Substitutions in a minibinder against a ProQ/FinO domain-containing protein

Target, a ProQ/FinO domain-containing protein from Enterobacterales: MAKMEKRLEDDEVAARKQRDKDYQNRRQERLKELGEKKISIRIDNDAYEKLADLCESLGHKRPVPGMHNLIESYSAALVYLLRIEKMQQLYQPQSKASKELYDLYKTVDHFKNDLGLSDSQIISSMKERKIRHPRAVFNGEDTYNWKETHIKKLLNKKLLLRRLSILDEEDK

Starting minibinder, 67 residues: SFFKSLSEEEKRRVFVRMFRVFDDIQDFIEDKGDNSEFAKEFAAFFEDFQDAFGDGDFDEFMDELLA

Backbone model:
């Protein structure tokens, strides 16, 4: 009698411990995903206007001094700058063609990773603006029929860096 | 070998021209949606070609290719 009842209680305790462990694991993952830090900075008026321009160009509401501005706009701008600065540390395009290809990368990276546009939305936007696709820029052609493969290859950083270097070598 | 006699500038120009040819072939394969064994082998070759130049063993890669 007592041995059987104790064994059933031990099984319930083990089941609860497993559920608690699973809950704590999921909670820990959410906290890692929210790993945000708050900082305070001071910038001069010229830097502020450049930051406001950047926020607007990234698709956020332009911040206005003395008004309640969404901290997410400033955060998005800062993350964008850090991401682009890291890329520029790896390579600085020199030729007109490589600068154009790099500008396409910055635009598409922003559309996809900051604005969350789908590949089809990006394709439609680029076609409407009559912007040549990355392969056309690389090959010196005037073609505007963007495909999803153009986006995929443009965002492949290793391939992009190689193509930028090819364009700059050819410009010598 | 002939390739080892080239200057570093000449080797870069050879690499640039070969890259253009292989990149065009790769884009053509991808545009056709070709998933054949040849398409996979070519993609792996093109990756190796790019890495050979970047890692400083391009002379060895070219010697093996032309052998």
């Amino acid at each position: 009698m007592a041995k059987m009842e104790k064994r059933l209680e031990d099984d319930e305790v083990a089941a609860r411990k497993q559920r608690d462990k699973d809950y704590q694991n999921r909670r820990q993952e959410r906290l890692k995903e929210l790993g945000e830090k708050k900082i305070s900075i001071r910038i001069d008026n010229d830097a502020y206007e450049k930051l406001a321009d950047l926020c607007e160009s990234l698709g956020h509401k332009r911040p206005v001094p003395g008004m309640h501005n969404l901290i997410e706009s400033y955060s998005a701008a800062l993350v964008y700058l850090l991401r682009i600065e890291k890329m520029q540390q790896l390579y600085q395009p020199q030729s007109k063609a490589s600068k154009e290809l790099y500008d396409l990368y910055k635009t598409v990276d922003h559309f996809k990773n900051d604005l969350g546009l789908s590949d089809s939305q990006i394709i439609s936007s680029m076609k409407e603006r009559k912007i040549r696709h990355p392969r056309a820029v690389f090959n010196g052609e005037d073609t505007y029929n963007w495909k999803e493969t153009h986006i995929k290859k443009l965002l492949n950083k290793k391939l992009l860096l190689r193509r930028l270097s090819i364009l700059d070598e050819e410009d010598k | 070998s002939f390739f080892k006699s080239l200057s570093e500038e000449e080797k870069r120009r050879v690499f640039v021209r070969m890259f253009r040819v292989f990149d065009d072939i790769q884009d053509f394969i991808e545009d056709k949606g070709d998933n054949s064994e040849f398409a996979k082998e070519f993609a792996a070759f093109f990756e190796d070609f790019q890495d050979a130049f970047g890692d400083g063993d391009f002379d060895e890669f070219m010697d093996e290719l032309l052998a």

The site was a helical surface of the target, with basic residues (R135, K153, K158, R162, R163), hydrophobic ones (F138, L159, I166) and an acidic pair (E169, E170). The binder faced it with helices 1 and 2. Below, residues numbered above 67 are the target's and the rest are the binder's.

All structures and binding changes were computed, and none was measured in the lab. Each candidate was built on and compared with the baseline, the best design up to that point.

The first candidate was D27R+D31K+E47L+F53W. In helix 1, D27 had formed salt bridges with target R135, K153 and R163, and D31 with R135. In helix 2, E47 had paired with K158 and F53 had grazed R162. The set was evaluated for its effect on binding, and the computed call was strongly unfavorable. R27 reached E141 but lay against the like-charged R135, and the other new residues made no lasting contact. Binder D23 switched from R163 to R135. Removing three acids from a basic surface probably cost too much charge pairing.

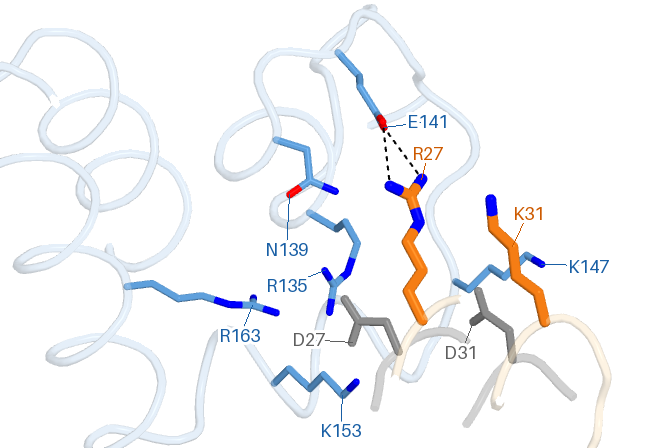
D27R and D31K near target R135, E141, K153 and R163, with old side chains gray, new ones orange and target residues blue. Here and below, any dashes link polar atoms that lie close in one sampled model; the description keeps to bonds found in a majority of the models.

F15Q+F19V+R20F+D23Q altered helix 1. F15 and F19 had rested on target R162 and I166, and F19 also on F138 and R163. R20 had packed against F138, hydrogen-bonded to its backbone and to N139, and paired with E170. D23 had paired with R163. With these applied, predicted binding was greatly reduced. No reliable pose emerged, plausibly because aromatic packing and charge pairs went together.

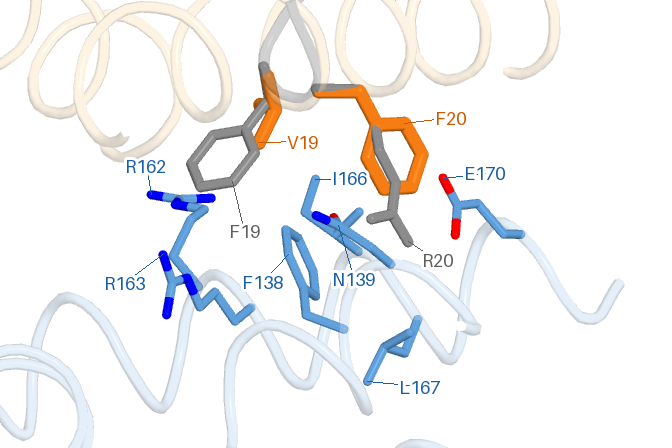
R20F and F19V, overlaid on the earlier pose, near target F138, N139, I166 and E170.

D23E+Q26M lengthened the acid paired with target R163 and replaced a glutamine that only brushed K153. The predicted verdict was essentially unchanged binding, and the baseline stayed. E23 kept the salt bridge, M26 found no steady partner, and F19 lost its packing on R163. Either acid length seemed able to serve at position 23.

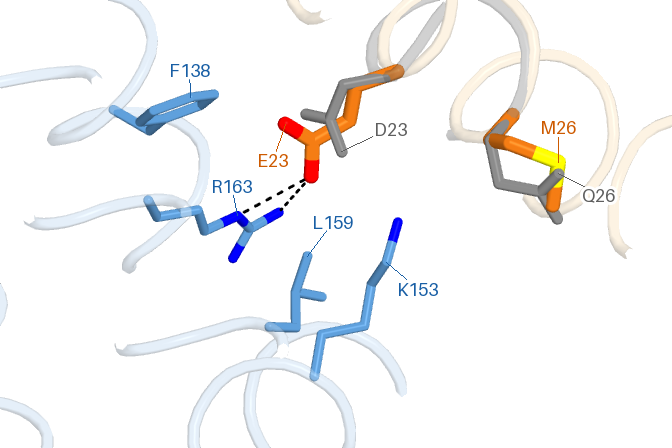
D23E and Q26M near target K153 and R163.

F15Y+R20I added a hydroxyl to the ring on target R162 and I166 and replaced the arginine that reached F138, N139 and E170. Against the baseline, this was predicted to make a much poorer binder. Its placement was uncertain. Isoleucine cannot supply arginine's side-chain hydrogen bonds or charge, a likely cause, although Y15 may have contributed.

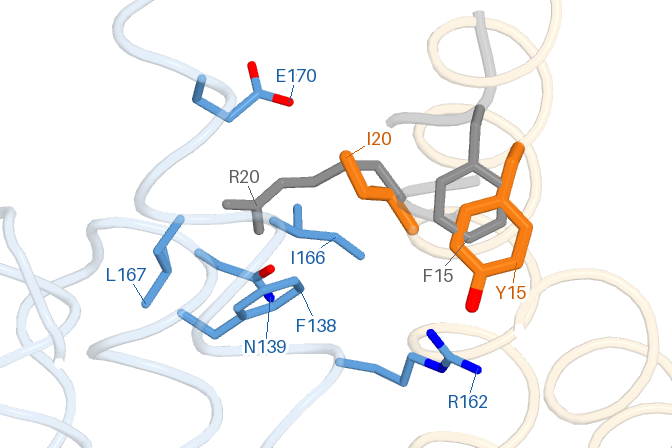
R20I and F15Y near target F138, N139, R162, I166 and E170.

D27N+E30D neutralized the aspartate that bridged target R135, K153 and R163 and shortened the glutamate paired with K153. The variant was predicted to bind more strongly and became the baseline. N27 still packed on R135 and now hydrogen-bonded to K153, while D30 kept its salt bridge to K153 and added packing. A closer fit around that lysine may have outweighed the lost charge pairs, but neither substitution could be credited alone.

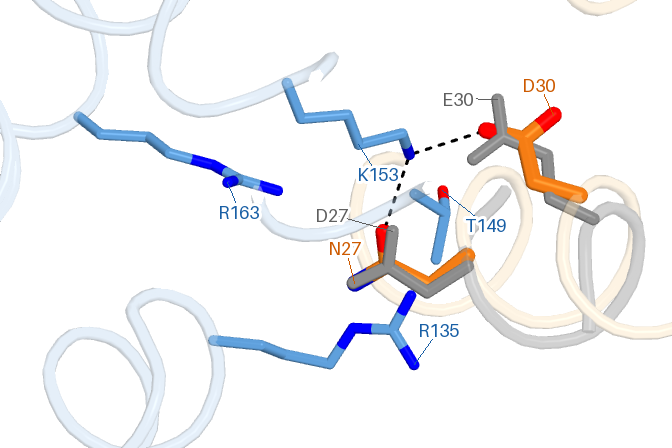
D27N and E30D near target R135, K153 and R163.

N27S+D31L changed the asparagine touching target R135 and K153 and the aspartate paired with R135. Applied to this binder, the pair was predicted to be highly detrimental. S27 stayed on R135 but lost the K153 hydrogen bond, and L31 lay against K147 and T149. Binder D24 picked up a salt bridge to R135, which apparently did not replace the two lost polar links.

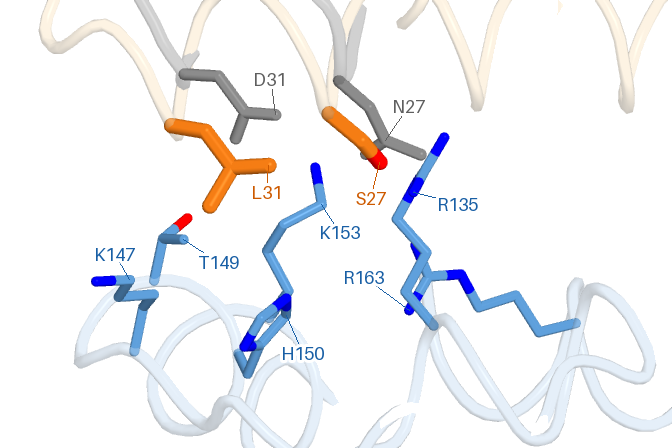
N27S and D31L near target R135, K147, T149 and K153.

In R20F+D24H+N27E+E47S, R20 had held target F138, N139 and E170, D24 had skimmed N139, N27 had met R135 and K153, and E47 had paired with K158. The computed call on binding was strongly unfavorable. The binder had no dependable position. Losing salt bridges on both helices was a plausible reason.

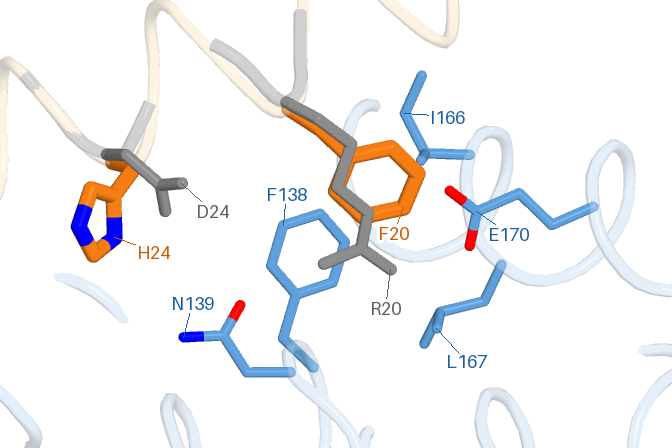
R20F and D24H, overlaid on the earlier pose, near target F138, N139 and E170.

R12I+R20Y replaced the arginines paired with target E169 and E170, respectively. R12 had also lain near the like-charged K172. With both applied, binding was expected to fall sharply. No convincing complex formed in the prediction, perhaps because the target's acidic pair had lost both positive partners.

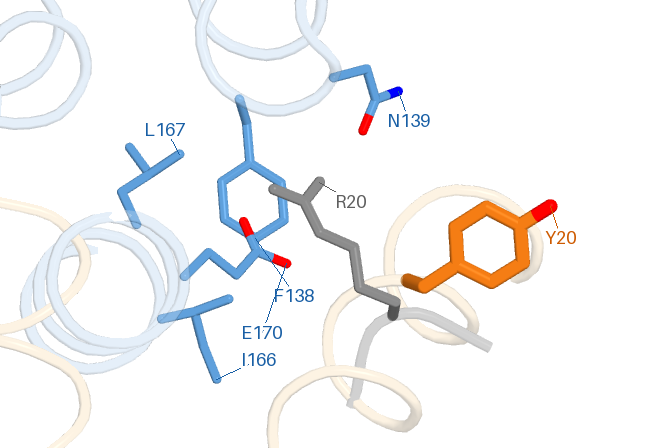
R20Y, overlaid on the earlier pose, near target F138, N139 and E170.

Q26A+F38E changed a glutamine that grazed target K153 and a helix 2 phenylalanine with no steady target contact. The modelled verdict was roughly unchanged binding, and neither substitution was kept. A26 still grazed K153 and E38 stayed out of contact, so both positions appeared peripheral.

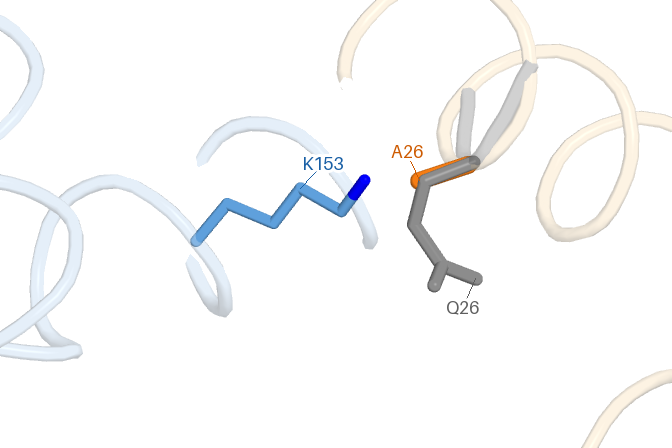
Q26A beside target K153.

R12Q+F15V+D31M+D51L replaced the binder's partners for target E169, I166, R135 and K158, in that order. Against the baseline, it was predicted to leave a far poorer binder. The pose was unresolved. Three salt-bridging residues and an aromatic ring went at once, so the cost could not be assigned to one position.

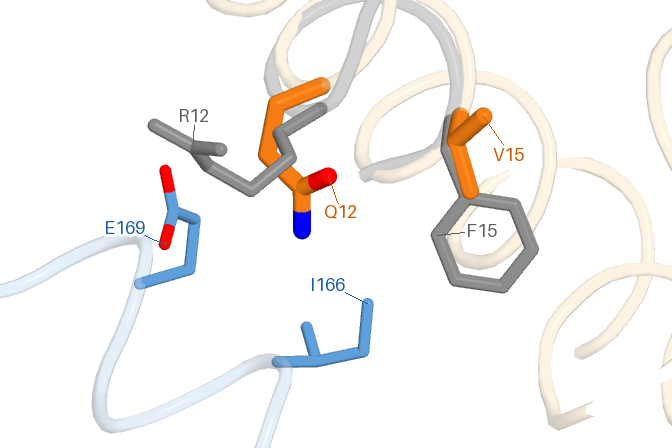
R12Q and F15V near target I166 and E169.

R20K+D30E kept both charges, changing the arginine at target F138, N139 and E170 and restoring the original glutamate opposite K153. The variant was predicted to bind much less strongly. K20 retained the F138 contacts and the E170 salt bridge but lost the N139 hydrogen bond. E30 paired with K153 without packing on it, and F19 slipped off R163. Arginine's branched tip can bond to more partners at once than lysine's amine, which may have mattered, though D30E could have shared the cost.

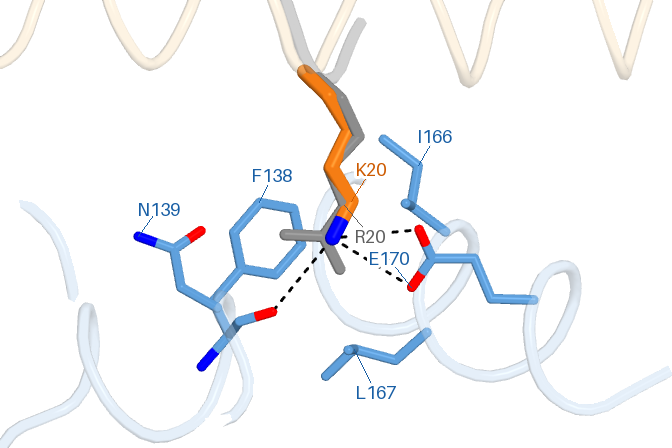
R20K near target F138, N139 and E170.

N27R+Q50D changed the asparagine at target R135 and K153 and a helix 2 glutamine with a backbone hydrogen bond to R162. On this binder, the pair was predicted to be detrimental. D50 gained a salt bridge with R162, and R27 again reached E141 while crowding R135. F15 lost I166, and F19 and D23 both lost R163. The same losses had accompanied R27 in the first candidate, suggesting that arginine here disturbed the seating of helix 1.

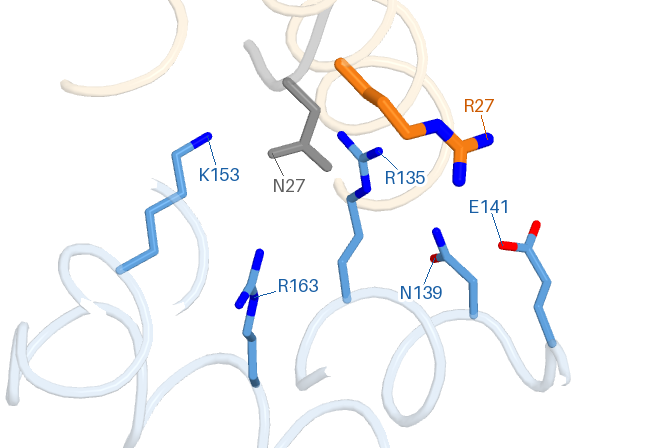
N27R near target R135, E141 and K153.

R20Y+Q26D replaced the arginine at target F138, N139 and E170 and the glutamine at the edge of K153. Evaluated for binding, it drew a strongly unfavorable prediction, with no trustworthy pose. Position 26 had tolerated methionine and alanine, so R20Y was the likelier cause.

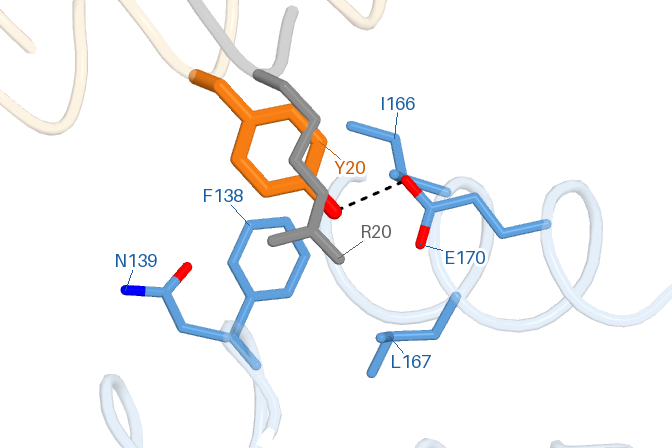
R20Y near target F138, N139 and E170.

R20Y+Q50F combined the same arginine replacement with a ring in place of the glutamine bonded to target R162. With these applied, modelled binding was greatly reduced. Y20 packed on F138, I166 and E170 and hydrogen-bonded to E170, while F50 lay on K158, L159 and R162. Binder V16 lost E169 and E170. The new packing apparently could not repay the lost salt bridge and hydrogen bonds.

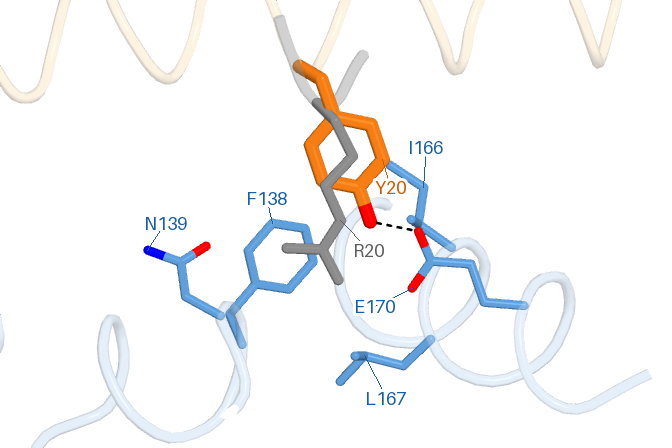
R20Y near target F138, I166 and E170.

R20Q+G54D put an amide in place of the arginine at target F138, N139 and E170, and an acid in place of a helix 2 glycine that brushed R162. The predicted verdict was severely reduced binding. The binder could not be placed with confidence. Glutamine is shorter and uncharged, so it probably could not stand in for arginine, and the effect of D54 remained unknown.

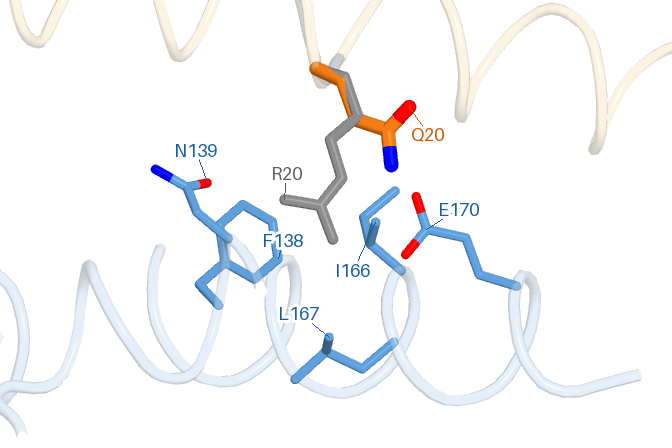
R20Q, overlaid on the earlier pose, near target F138, N139 and E170.

R20L+D51W put hydrophobic residues where salt bridges had run to target E170 and K158. Against the baseline, the result was expected to be a much poorer binder. No pose was credible, consistent with each helix losing a charged anchor.

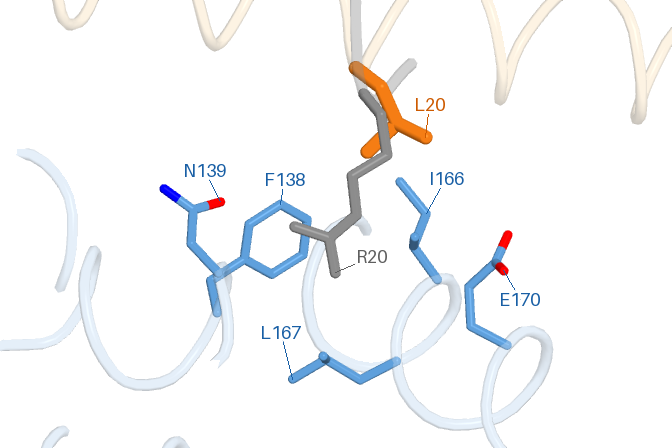
R20L near target F138, N139 and E170.

F19E+D51N replaced the ring nestled among target F138, R162, R163 and I166 and neutralized the partner of K158. The variant was predicted to bind far more weakly, and its orientation was left in doubt. Despite the nearby arginines, glutamate probably suited this partly hydrophobic spot badly, and the lost salt bridge may have added to the cost.

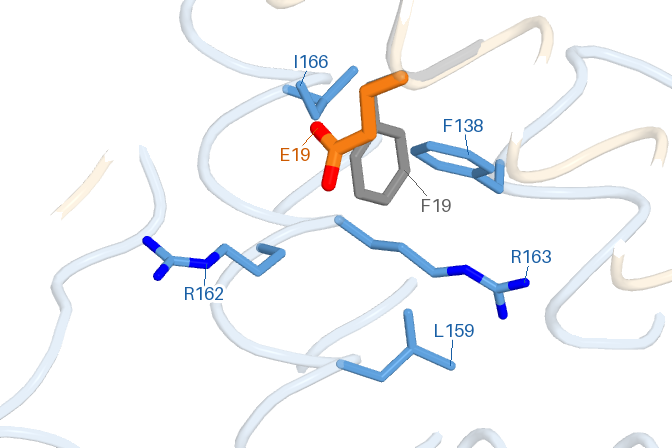
F19E, overlaid on the earlier pose, near target F138, R162, R163 and I166.

Q26A+E37P+F49L+F53W changed the glutamine grazing target K153 and three helix 2 residues that had no steady target contact in the baseline. Applied to this binder, the set was predicted to be highly beneficial, and it became the baseline. W53 packed on R162, S165, I166 and E169 and hydrogen-bonded to S165. Binder F46 and Q50 gained packing on L159, and D23 on F138. P37 and L49 stayed out of contact, and A26 still only grazed K153.

Tryptophan's larger ring and NH group offered a likely explanation. However, W53 had made no lasting contact in the first candidate, so its fit apparently depended on its surroundings, and P37 or L49 may have helped position helix 2.

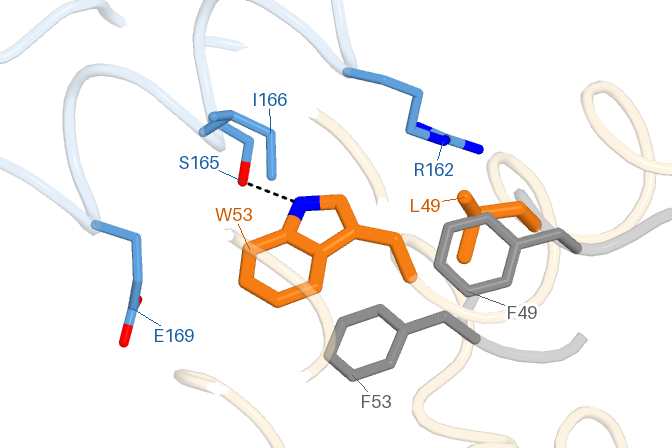
F53W and F49L near target R162, S165, I166 and E169.

In F19L+R20Y+Q50N+G54I, F19 had packed on target F138, R162, R163 and I166, and R20 had held F138, N139 and E170. Q50 had lain on K158, L159 and R162, and G54 had brushed R162. The computed call on binding was strongly unfavorable. No reliable pose remained, probably because central contacts on both helices were disturbed together.

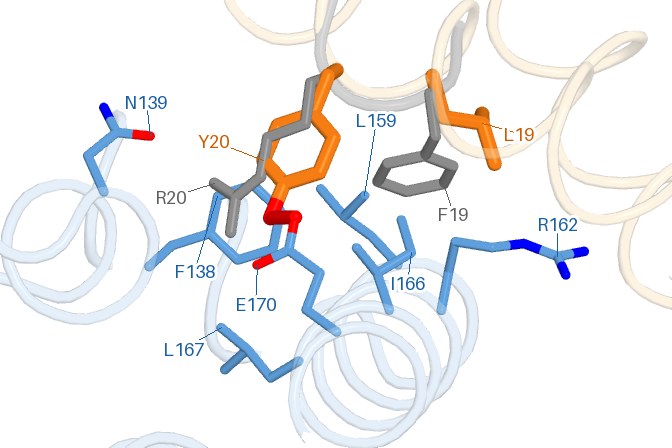
R20Y and F19L near target F138, N139, R162, I166 and E170.

The best design overall carried Q26A+D27N+E30D+E37P+F49L+F53W. It had a confidently modelled interface and was predicted to bind far better than the start.

Final sequence: SFFKSLSEEEKRRVFVRMFRVFDDIANFIDDKGDNSPFAKEFAAFFEDLQDAWGDGDFDEFMDELLA

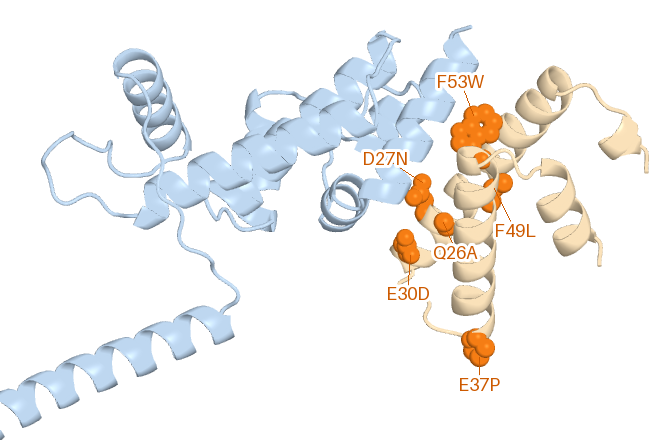
The final complex, with the target pale blue, the binder pale orange and side chains that differ from the start as orange spheres.

For this target, the predictions favored a helix 1 with nonpolar V16 and aromatic F19 covering the patch around target I166 and F138, and arginines at 12 and 20 facing E169 and E170. Every candidate that replaced R20 fared far worse, even with lysine, although each also carried another substitution. Along the target's basic surface, they favored acids at binder positions 23, 30, 31, 47 and 51, opposite R163, K153, R135 and, for the last two, K158. Asparagine at 27 with aspartate at 30 suited K153 best.

On helix 2, the predictions favored F46 and Q50 against target L159 and tryptophan at 53 against R162, S165, I166 and E169, in the company of P37 and L49. Position 26 appeared tolerant. They argued against arginine at 27 beside R135, smaller or charged residues at 19, and trading salt bridges for hydrophobic bulk.